Biochemist: A glutamine just beyond a cysteine-bearing loop marks this site on queuine tRNA-ribosyltransferase from Bacillota. The binder is an antibody Fv.

The target sequence is: MPKNKIRYLMGVGTPGNILEGVKRGIDLFDCVMPSRNARHGHLFTKRGIININNVKYEKDDYPIDTGCGCSTCQRHSKAYIRHLLKSGEMLGMRLCVTHNLYFYNMLTADIRDSLDNGTFEQFYCRNVDLLDTRI

The starting Fv is: VH: EVQLVQSGAEVKKPGESLKISCQSSGYIHPYSWIGWVRQMPGKGLEWMGIIYLEDSVTRYSPSFQGQVTISADKSISTAYLQWSSLKASDTAMYYCVRDSHSITSHYLGYWGQGTLVTVSS VL: AIQLTQSPSSLSASVGDRVTITCRASQGTDDDFAWYQQKPGKAPKLLIYDAKYLQSGVPSRFSGSGSGTDFTLTISSLQPEDFATYYCQQLDGYIYTFGGGTKVEIK

Folding the sequences together gives this model.
């Protein structure tokens, strides 16, 4: 199986791409997508990908992702982060990067756990399309 | 395998202080939390709050803010629930719980055995 | 904050009966919804997570369904070991909210 197919997908791996690659025995270590997407307000959640700049988040006082343990979600709402990005504040981009990197680290940890305990197929089937869904 | 082992049952009088413990074993990632659930005799389950082990950030249910103190010692993977002055209404079973290590599920998969606290004059 | 109304508060049924327990949330959220079983003197055990997925080791007679505001736990054929209290639970932000419980008694 060609190892460079994931690198051909632009050093950009969506959560679904990562799951598909792991299913095929491909290495996860060269993904840079979380930081780039974060700077543009595209944030990963357990239910799919949001664009935090969307007007529907203007008064949304929930965190980016329910139950998320990252420092951004612990301290700041979607509305606050959207405001920072709309006003050009550098902090807004940094908060988004923190969240997306946390999400990818937790996804990687969950994948390792599922491989170690033999549950990866269930984890893959549940998540491969869901995590890439734009919402 | 994650296991939660709680300190033993306590019998106390009103006005006394108390600190009960919950020690987590197994893998603990940097953003794990331990939570507390109260069950009064013959009643349902009530969420009390959580502590994140790495940075000791706490989040309380509004009903319990200012009523108890949640703390932790991450070096021994232990959370604590503490009262400065017990009331008879604090008589309950107290469970510690731990998060599932999953970005896609938020359920209370790991429960301690419970610590019965009895406060009577 | 979300409030969960669980019904019935208690029921009696015979071995082999189909049992249905419902839980209604005061407002719709994600399917961050779970069911727990608690036997007397024991800690609760997780049965169903994310509304419909069976926890490992839970018998297939248990099933969960629903979305939005209305959720259901079903026991397709009640067994003597199913005598317990059942709780629904939802996560909203960082707040775990439990239903009031349903005590299932075996005739």

Structural biologist: Every structure and binding effect we discuss is computed rather than measured. HC and LC mark the binder's heavy and light chains, and numbering runs sequentially along each chain, not by an antibody scheme. That glutamine, target Gln74, initially meets HC Tyr52, HC Arg59 and LC Tyr94. HC Ile103 lies against a hydrophobic helical patch, while LC aspartates pair with target Lys46, Arg47 and Arg126. The best design so far serves as the template for each variant.

Biochemist: Is binding impaired by HC Asp55Asn?

Structural biologist: Not at all; it's predicted to be enhanced, and this becomes the template. The CDR-H2 aspartate has no steady partner, whereas asparagine hydrogen-bonds to target Gln74. An amide can both donate and accept hydrogen bonds, which may suit that glutamine. Elsewhere, HC Ile103 gains contact with target Tyr102, though some LC contacts lapse.

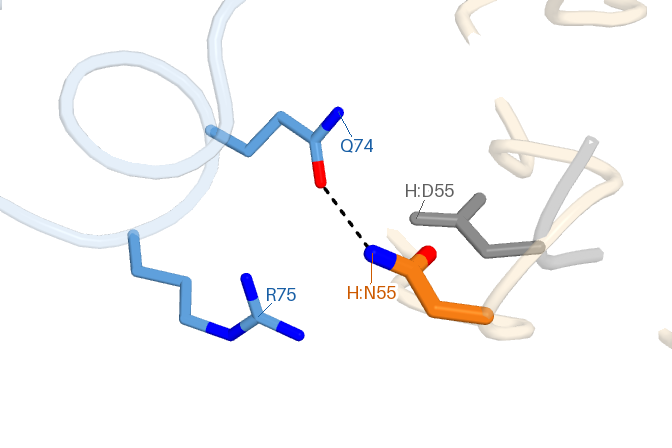
HC Asp55Asn, with the old side chain gray, the new one orange, and target Gln74 and Arg75 blue. Dashes in these pictures mark polar contacts in a single prediction; only those that persist from model to model count as bonds in the text.

Biochemist: Does HC Tyr31Asp disrupt association with the target?

Structural biologist: Yes, predicted association is severely disrupted. The CDR-H1 tyrosine rests against target Gly69, Cys70 and Tyr102. Aspartate still reaches Gly69 and Tyr102 but loses Cys70. A short, charged group is probably a poor substitute for a ring on this largely nonpolar surface.

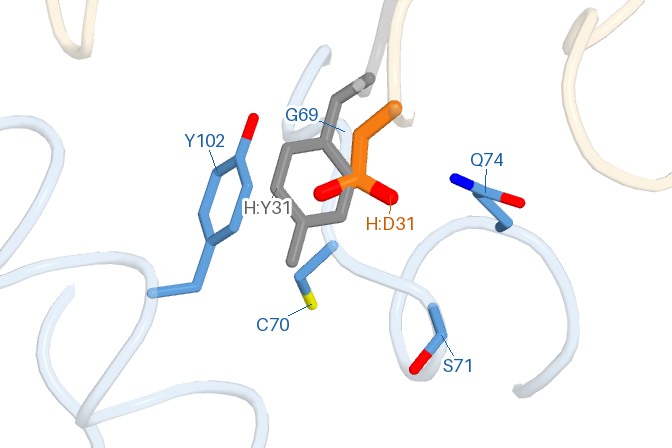
HC Tyr31Asp beside target Gly69, Cys70 and Tyr102.

Biochemist: Is HC Tyr31Val/LC Gly93Asn an upgrade or a downgrade?

Structural biologist: A predicted downgrade. Valine keeps none of the tyrosine's steady contacts. In CDR-L3, asparagine leans on target Tyr62, which glycine only grazes. HC His29 gains a hydrogen bond to target Asp113, while HC Ser102 loses its bond to target Asp110. Losing the ring may matter, but the replacements' effects can't be separated.

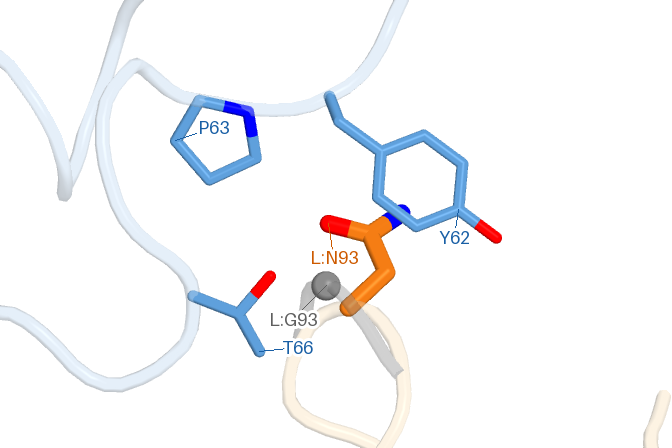
LC Gly93Asn beside target Tyr62, Pro63 and Thr66.

Biochemist: If we swap in LC Tyr53Gly, does the binder hold on any differently?

Structural biologist: Yes, its modelled hold weakens. This CDR-L2 tyrosine lies against target Gln122 and Arg126, and glycine has no side chain to take over. The ring probably provides a useful broad surface for those long side chains.

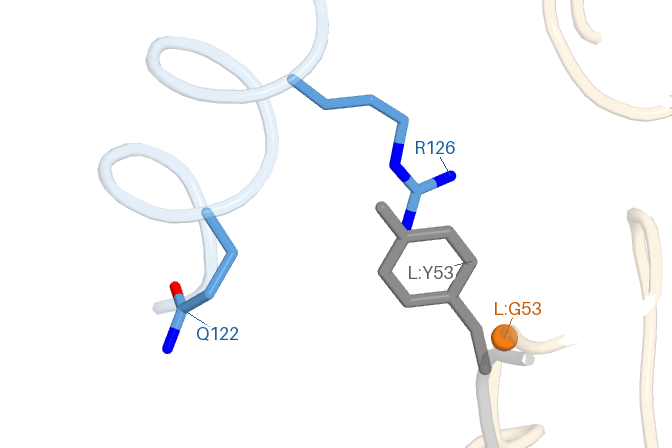
LC Tyr53Gly with target Gln122 and Arg126.

Biochemist: Quick question: does HC Tyr31Glu/HC His106Thr improve binding?

Structural biologist: No, predicted binding is far worse. In the template, the tyrosine covers target Gly69, Cys70 and Tyr102, while the CDR-H3 histidine touches target Lys46 and hydrogen-bonds to the Gly67 backbone. The variant can't be placed reliably on the target, so its contacts offer no explanation.

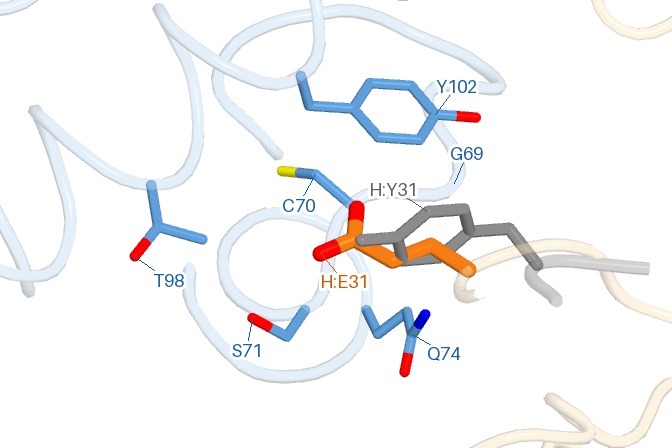
HC Tyr31Glu with target Gly69, Cys70 and Tyr102.

Biochemist: Is binding impaired by HC Asn55Ala/LC Tyr53Asp?

Structural biologist: Yes, heavily impaired in the prediction. Alanine gives up the hydrogen bond to target Gln74. Aspartate trades the ring's contacts with target Gln122 and Arg126 for a salt bridge to Arg126, and LC Asp30 stops resting against target Arg47. The new charge pair apparently can't repay these losses.

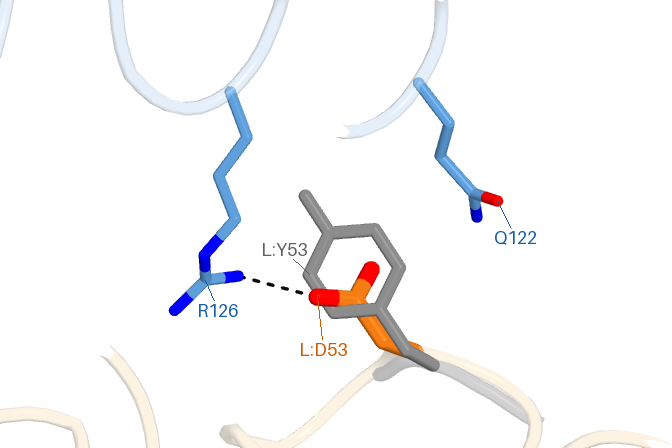
LC Tyr53Asp with target Gln122 and Arg126.

Biochemist: Does HC Val57Phe/LC Asp92Tyr disrupt association?

Structural biologist: No, computed association is promoted, and both replacements join the template. In CDR-H2, valine only brushes target Gln74 and Arg75, whereas phenylalanine settles against Gln74. In CDR-L3, tyrosine stays against target Tyr62, though without the aspartate's hydrogen bond. HC Trp33 also gains a bond to the target Gly67 backbone. Larger aromatic surfaces may fit these spots better, but neither replacement can take the credit alone.

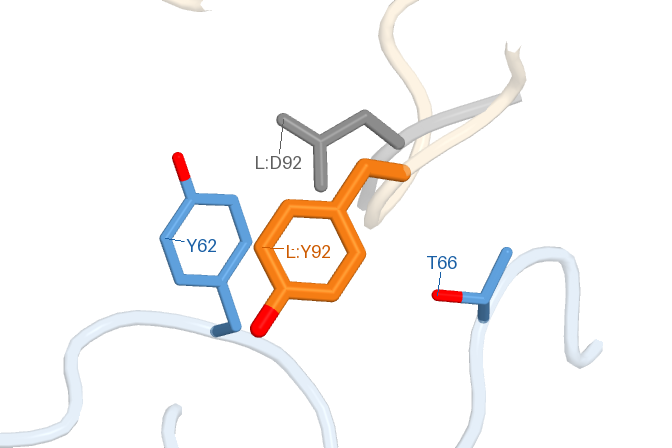
LC Asp92Tyr beside target Tyr62 and Thr66.

Biochemist: For binding, is HC Tyr31Trp/LC Gly93Ser an upgrade or a downgrade?

Structural biologist: A downgrade, as modelled. In this template the tyrosine touches target Met106; tryptophan meets Gly69 and Tyr102 instead. The glycine's backbone now hydrogen-bonds to target Thr66 and Gly67, and serine exchanges those bonds for contact with Tyr62. Glycine may permit a closer backbone approach, although the bulkier ring could also contribute.

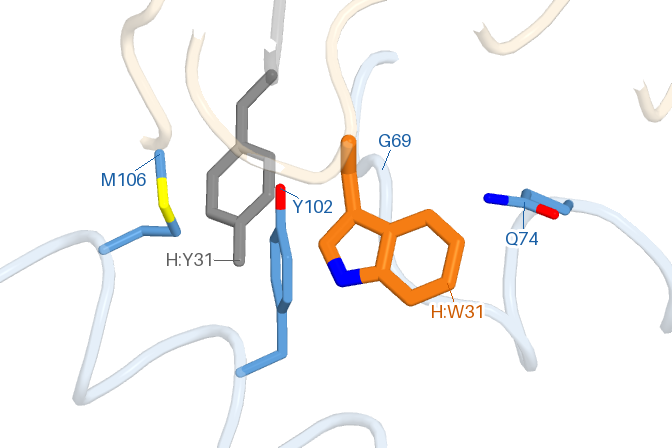
HC Tyr31Trp among target Gly69, Gln74, Tyr102 and Met106.

Biochemist: With LC Tyr53Gln/LC Gly93Gln swapped in, does the hold change?

Structural biologist: Yes, it's expected to weaken greatly. LC Gln53 still touches target Arg126, as the tyrosine does. LC Gln93 meets target Tyr62 and Pro63 but forfeits the backbone bonds to Thr66 and Gly67. HC Trp33, Tyr52 and Asn55 lose hydrogen bonds too, suggesting a disturbance that spreads across the interface.

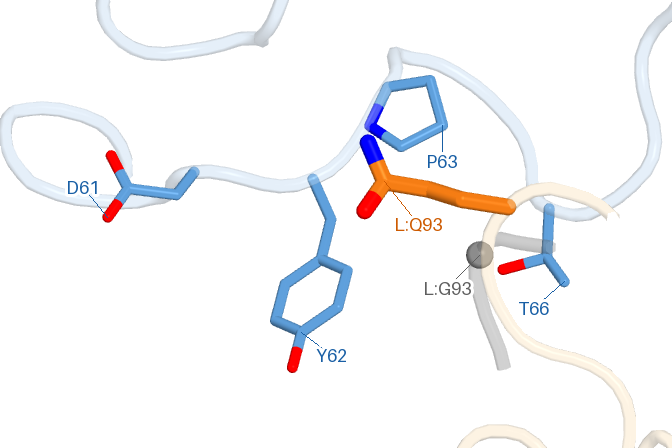
LC Gly93Gln beside target Asp61, Tyr62, Pro63 and Thr66.

Biochemist: Does HC Ile103Val make it bind better?

Structural biologist: No, it's predicted to bind worse. This CDR-H3 isoleucine nestles among target Tyr102, Phe103, Met106 and Leu107. Valine keeps the backbone hydrogen bond to target Asp110 and most of that patch, but no longer reaches Tyr102. Being a carbon smaller, it probably fills the space less completely.

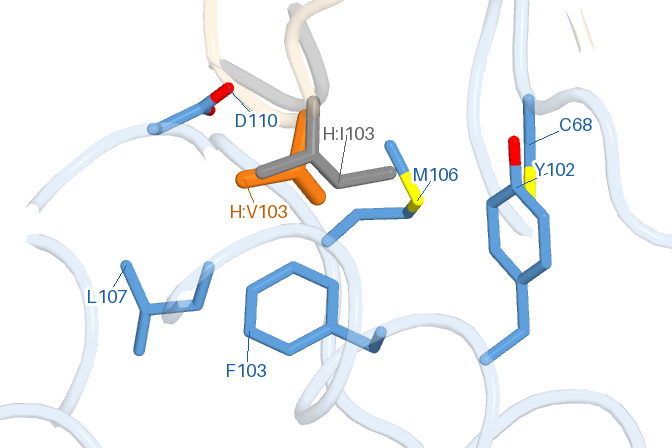
HC Ile103Val among target Tyr102, Phe103, Met106, Leu107 and Asp110.

Biochemist: Is binding impaired by HC Ser102Gly?

Structural biologist: Yes, computed binding is impaired. This CDR-H3 serine hydrogen-bonds to target Asp110, while glycine merely skims Met106 and Asp110. Next door, HC Ile103 loses contact with target Leu107. The hydroxyl may both satisfy the carboxylate and steady the loop.

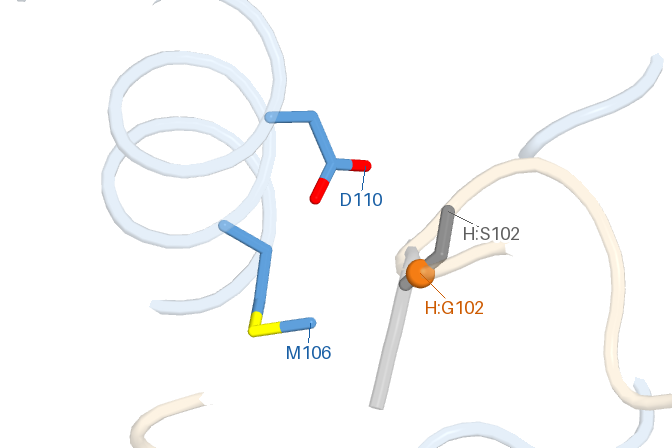
HC Ser102Gly with target Met106 and Asp110.

Biochemist: Does HC Ser102Gly/LC Asp30Pro disrupt association?

Structural biologist: Yes, modelled association is disrupted. The serine's bond to target Asp110 disappears again. In CDR-L1, the aspartate lies against target Arg47 and bonds to it through its backbone, whereas proline makes no lasting contact. Proline may constrain the loop unfavorably, but the glycine is harmful alone, so proline's share is unclear.

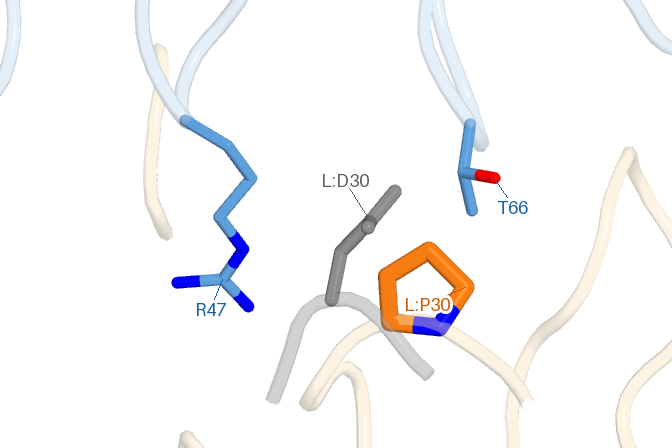
LC Asp30Pro with target Arg47 and Thr66.

Biochemist: Is LC Asp30Gln an upgrade or a downgrade?

Structural biologist: A predicted downgrade. Glutamine preserves the backbone bond to target Arg47 but no longer nestles against it, and HC His106 loses contact with target Lys46. A short acidic side chain may suit this basic patch better, even without a salt bridge of its own.

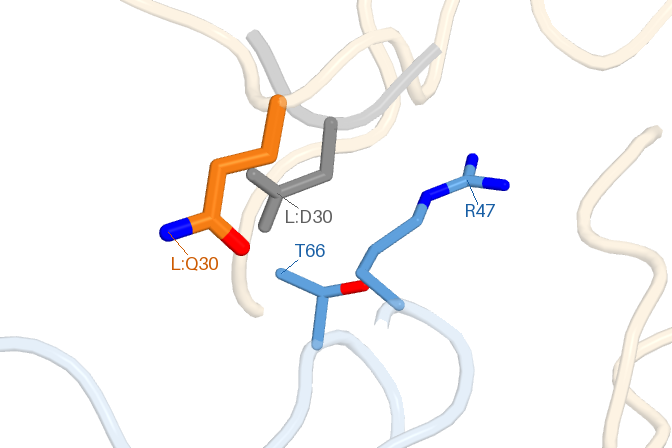
LC Asp30Gln beside target Arg47 and Thr66.

Biochemist: If we swap in HC Ser102Gln, is the hold any different?

Structural biologist: Yes, the computed hold is weaker. Glutamine makes only glancing contact with target Asp110, and the serine's hydrogen bond is gone. Taken with the glycine result, this suggests the position needs a donor of just the length serine offers.

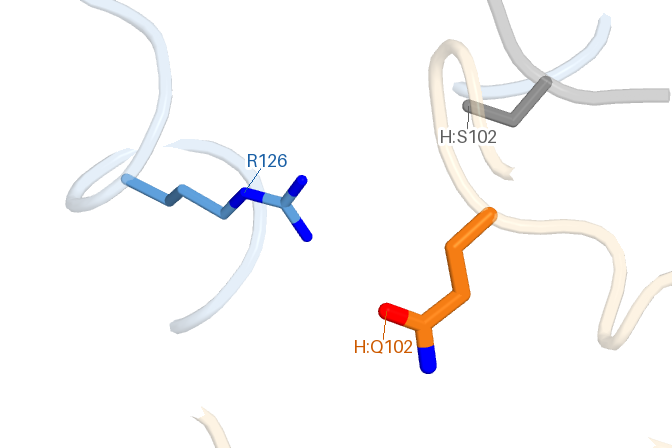
HC Ser102Gln with target Arg126, the old binder overlaid on the new pose.

Biochemist: Quick question: does HC Asn55Asp improve binding?

Structural biologist: No, it's predicted to bind far worse. Restoring aspartate replaces the hydrogen bond to target Gln74 with a salt bridge to Arg75. HC Trp33 and Tyr52 lose hydrogen bonds, and HC Tyr31 leaves target Met106. The neutral amide seems to support the surrounding interface better than the charge does.

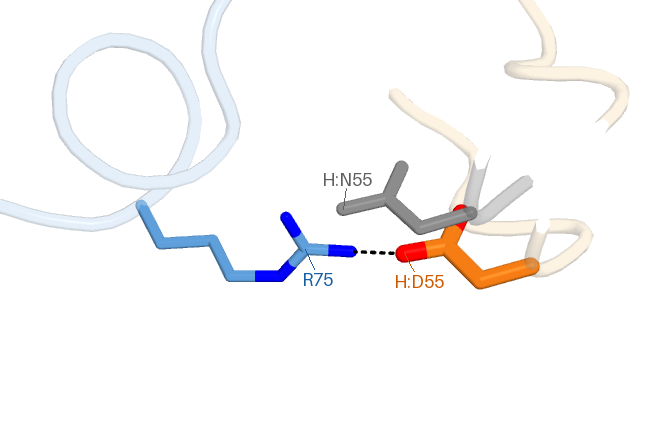
HC Asn55Asp with target Arg75, the old binder overlaid on the new pose.

Biochemist: Which design comes out best overall?

Structural biologist: The one carrying HC Asp55Asn/HC Val57Phe/LC Asp92Tyr. Its predicted binding is far better than the starting design's, and its interface is modelled with confidence.

Its sequence is: VH: EVQLVQSGAEVKKPGESLKISCQSSGYIHPYSWIGWVRQMPGKGLEWMGIIYLENSFTRYSPSFQGQVTISADKSISTAYLQWSSLKASDTAMYYCVRDSHSITSHYLGYWGQGTLVTVSS VL: AIQLTQSPSSLSASVGDRVTITCRASQGTDDDFAWYQQKPGKAPKLLIYDAKYLQSGVPSRFSGSGSGTDFTLTISSLQPEDFATYYCQQLYGYIYTFGGGTKVEIK

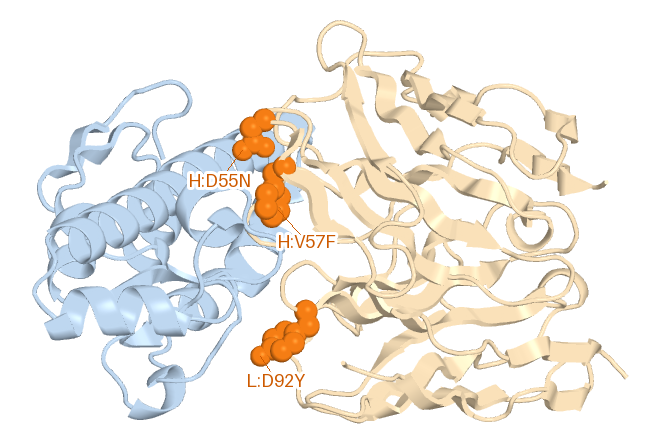
The whole final complex, with the target pale blue, the binder pale orange, and side chains that differ from the start as orange spheres.

Biochemist: What does this target want from a binder?

Structural biologist: Along the target helix, the predictions favor a full-sized hydrophobic side chain, HC Ile103, against Tyr102, Phe103, Met106 and Leu107, with a short donor, HC Ser102, for Asp110. Nearby, they favor tyrosine at HC 31. Target Gln74 suits a neutral amide at HC 55. Aromatics at HC 57 and LC 92, facing target Gln74 and Tyr62, are supported as a pair.

Around the target's basic residues, the predictions favor keeping LC Asp30 and the ring of LC Tyr53. LC Asp32 and Asp50 supply salt bridges there, though neither is varied. LC Gly93 and HC His106 bond to the target's Gly67 backbone and look worth keeping, with evidence only from combined replacements.

They disfavor acids at HC 31 or 55, trimming side chains that already fit, and trading an existing hydrogen bond or ring contact for a new salt bridge.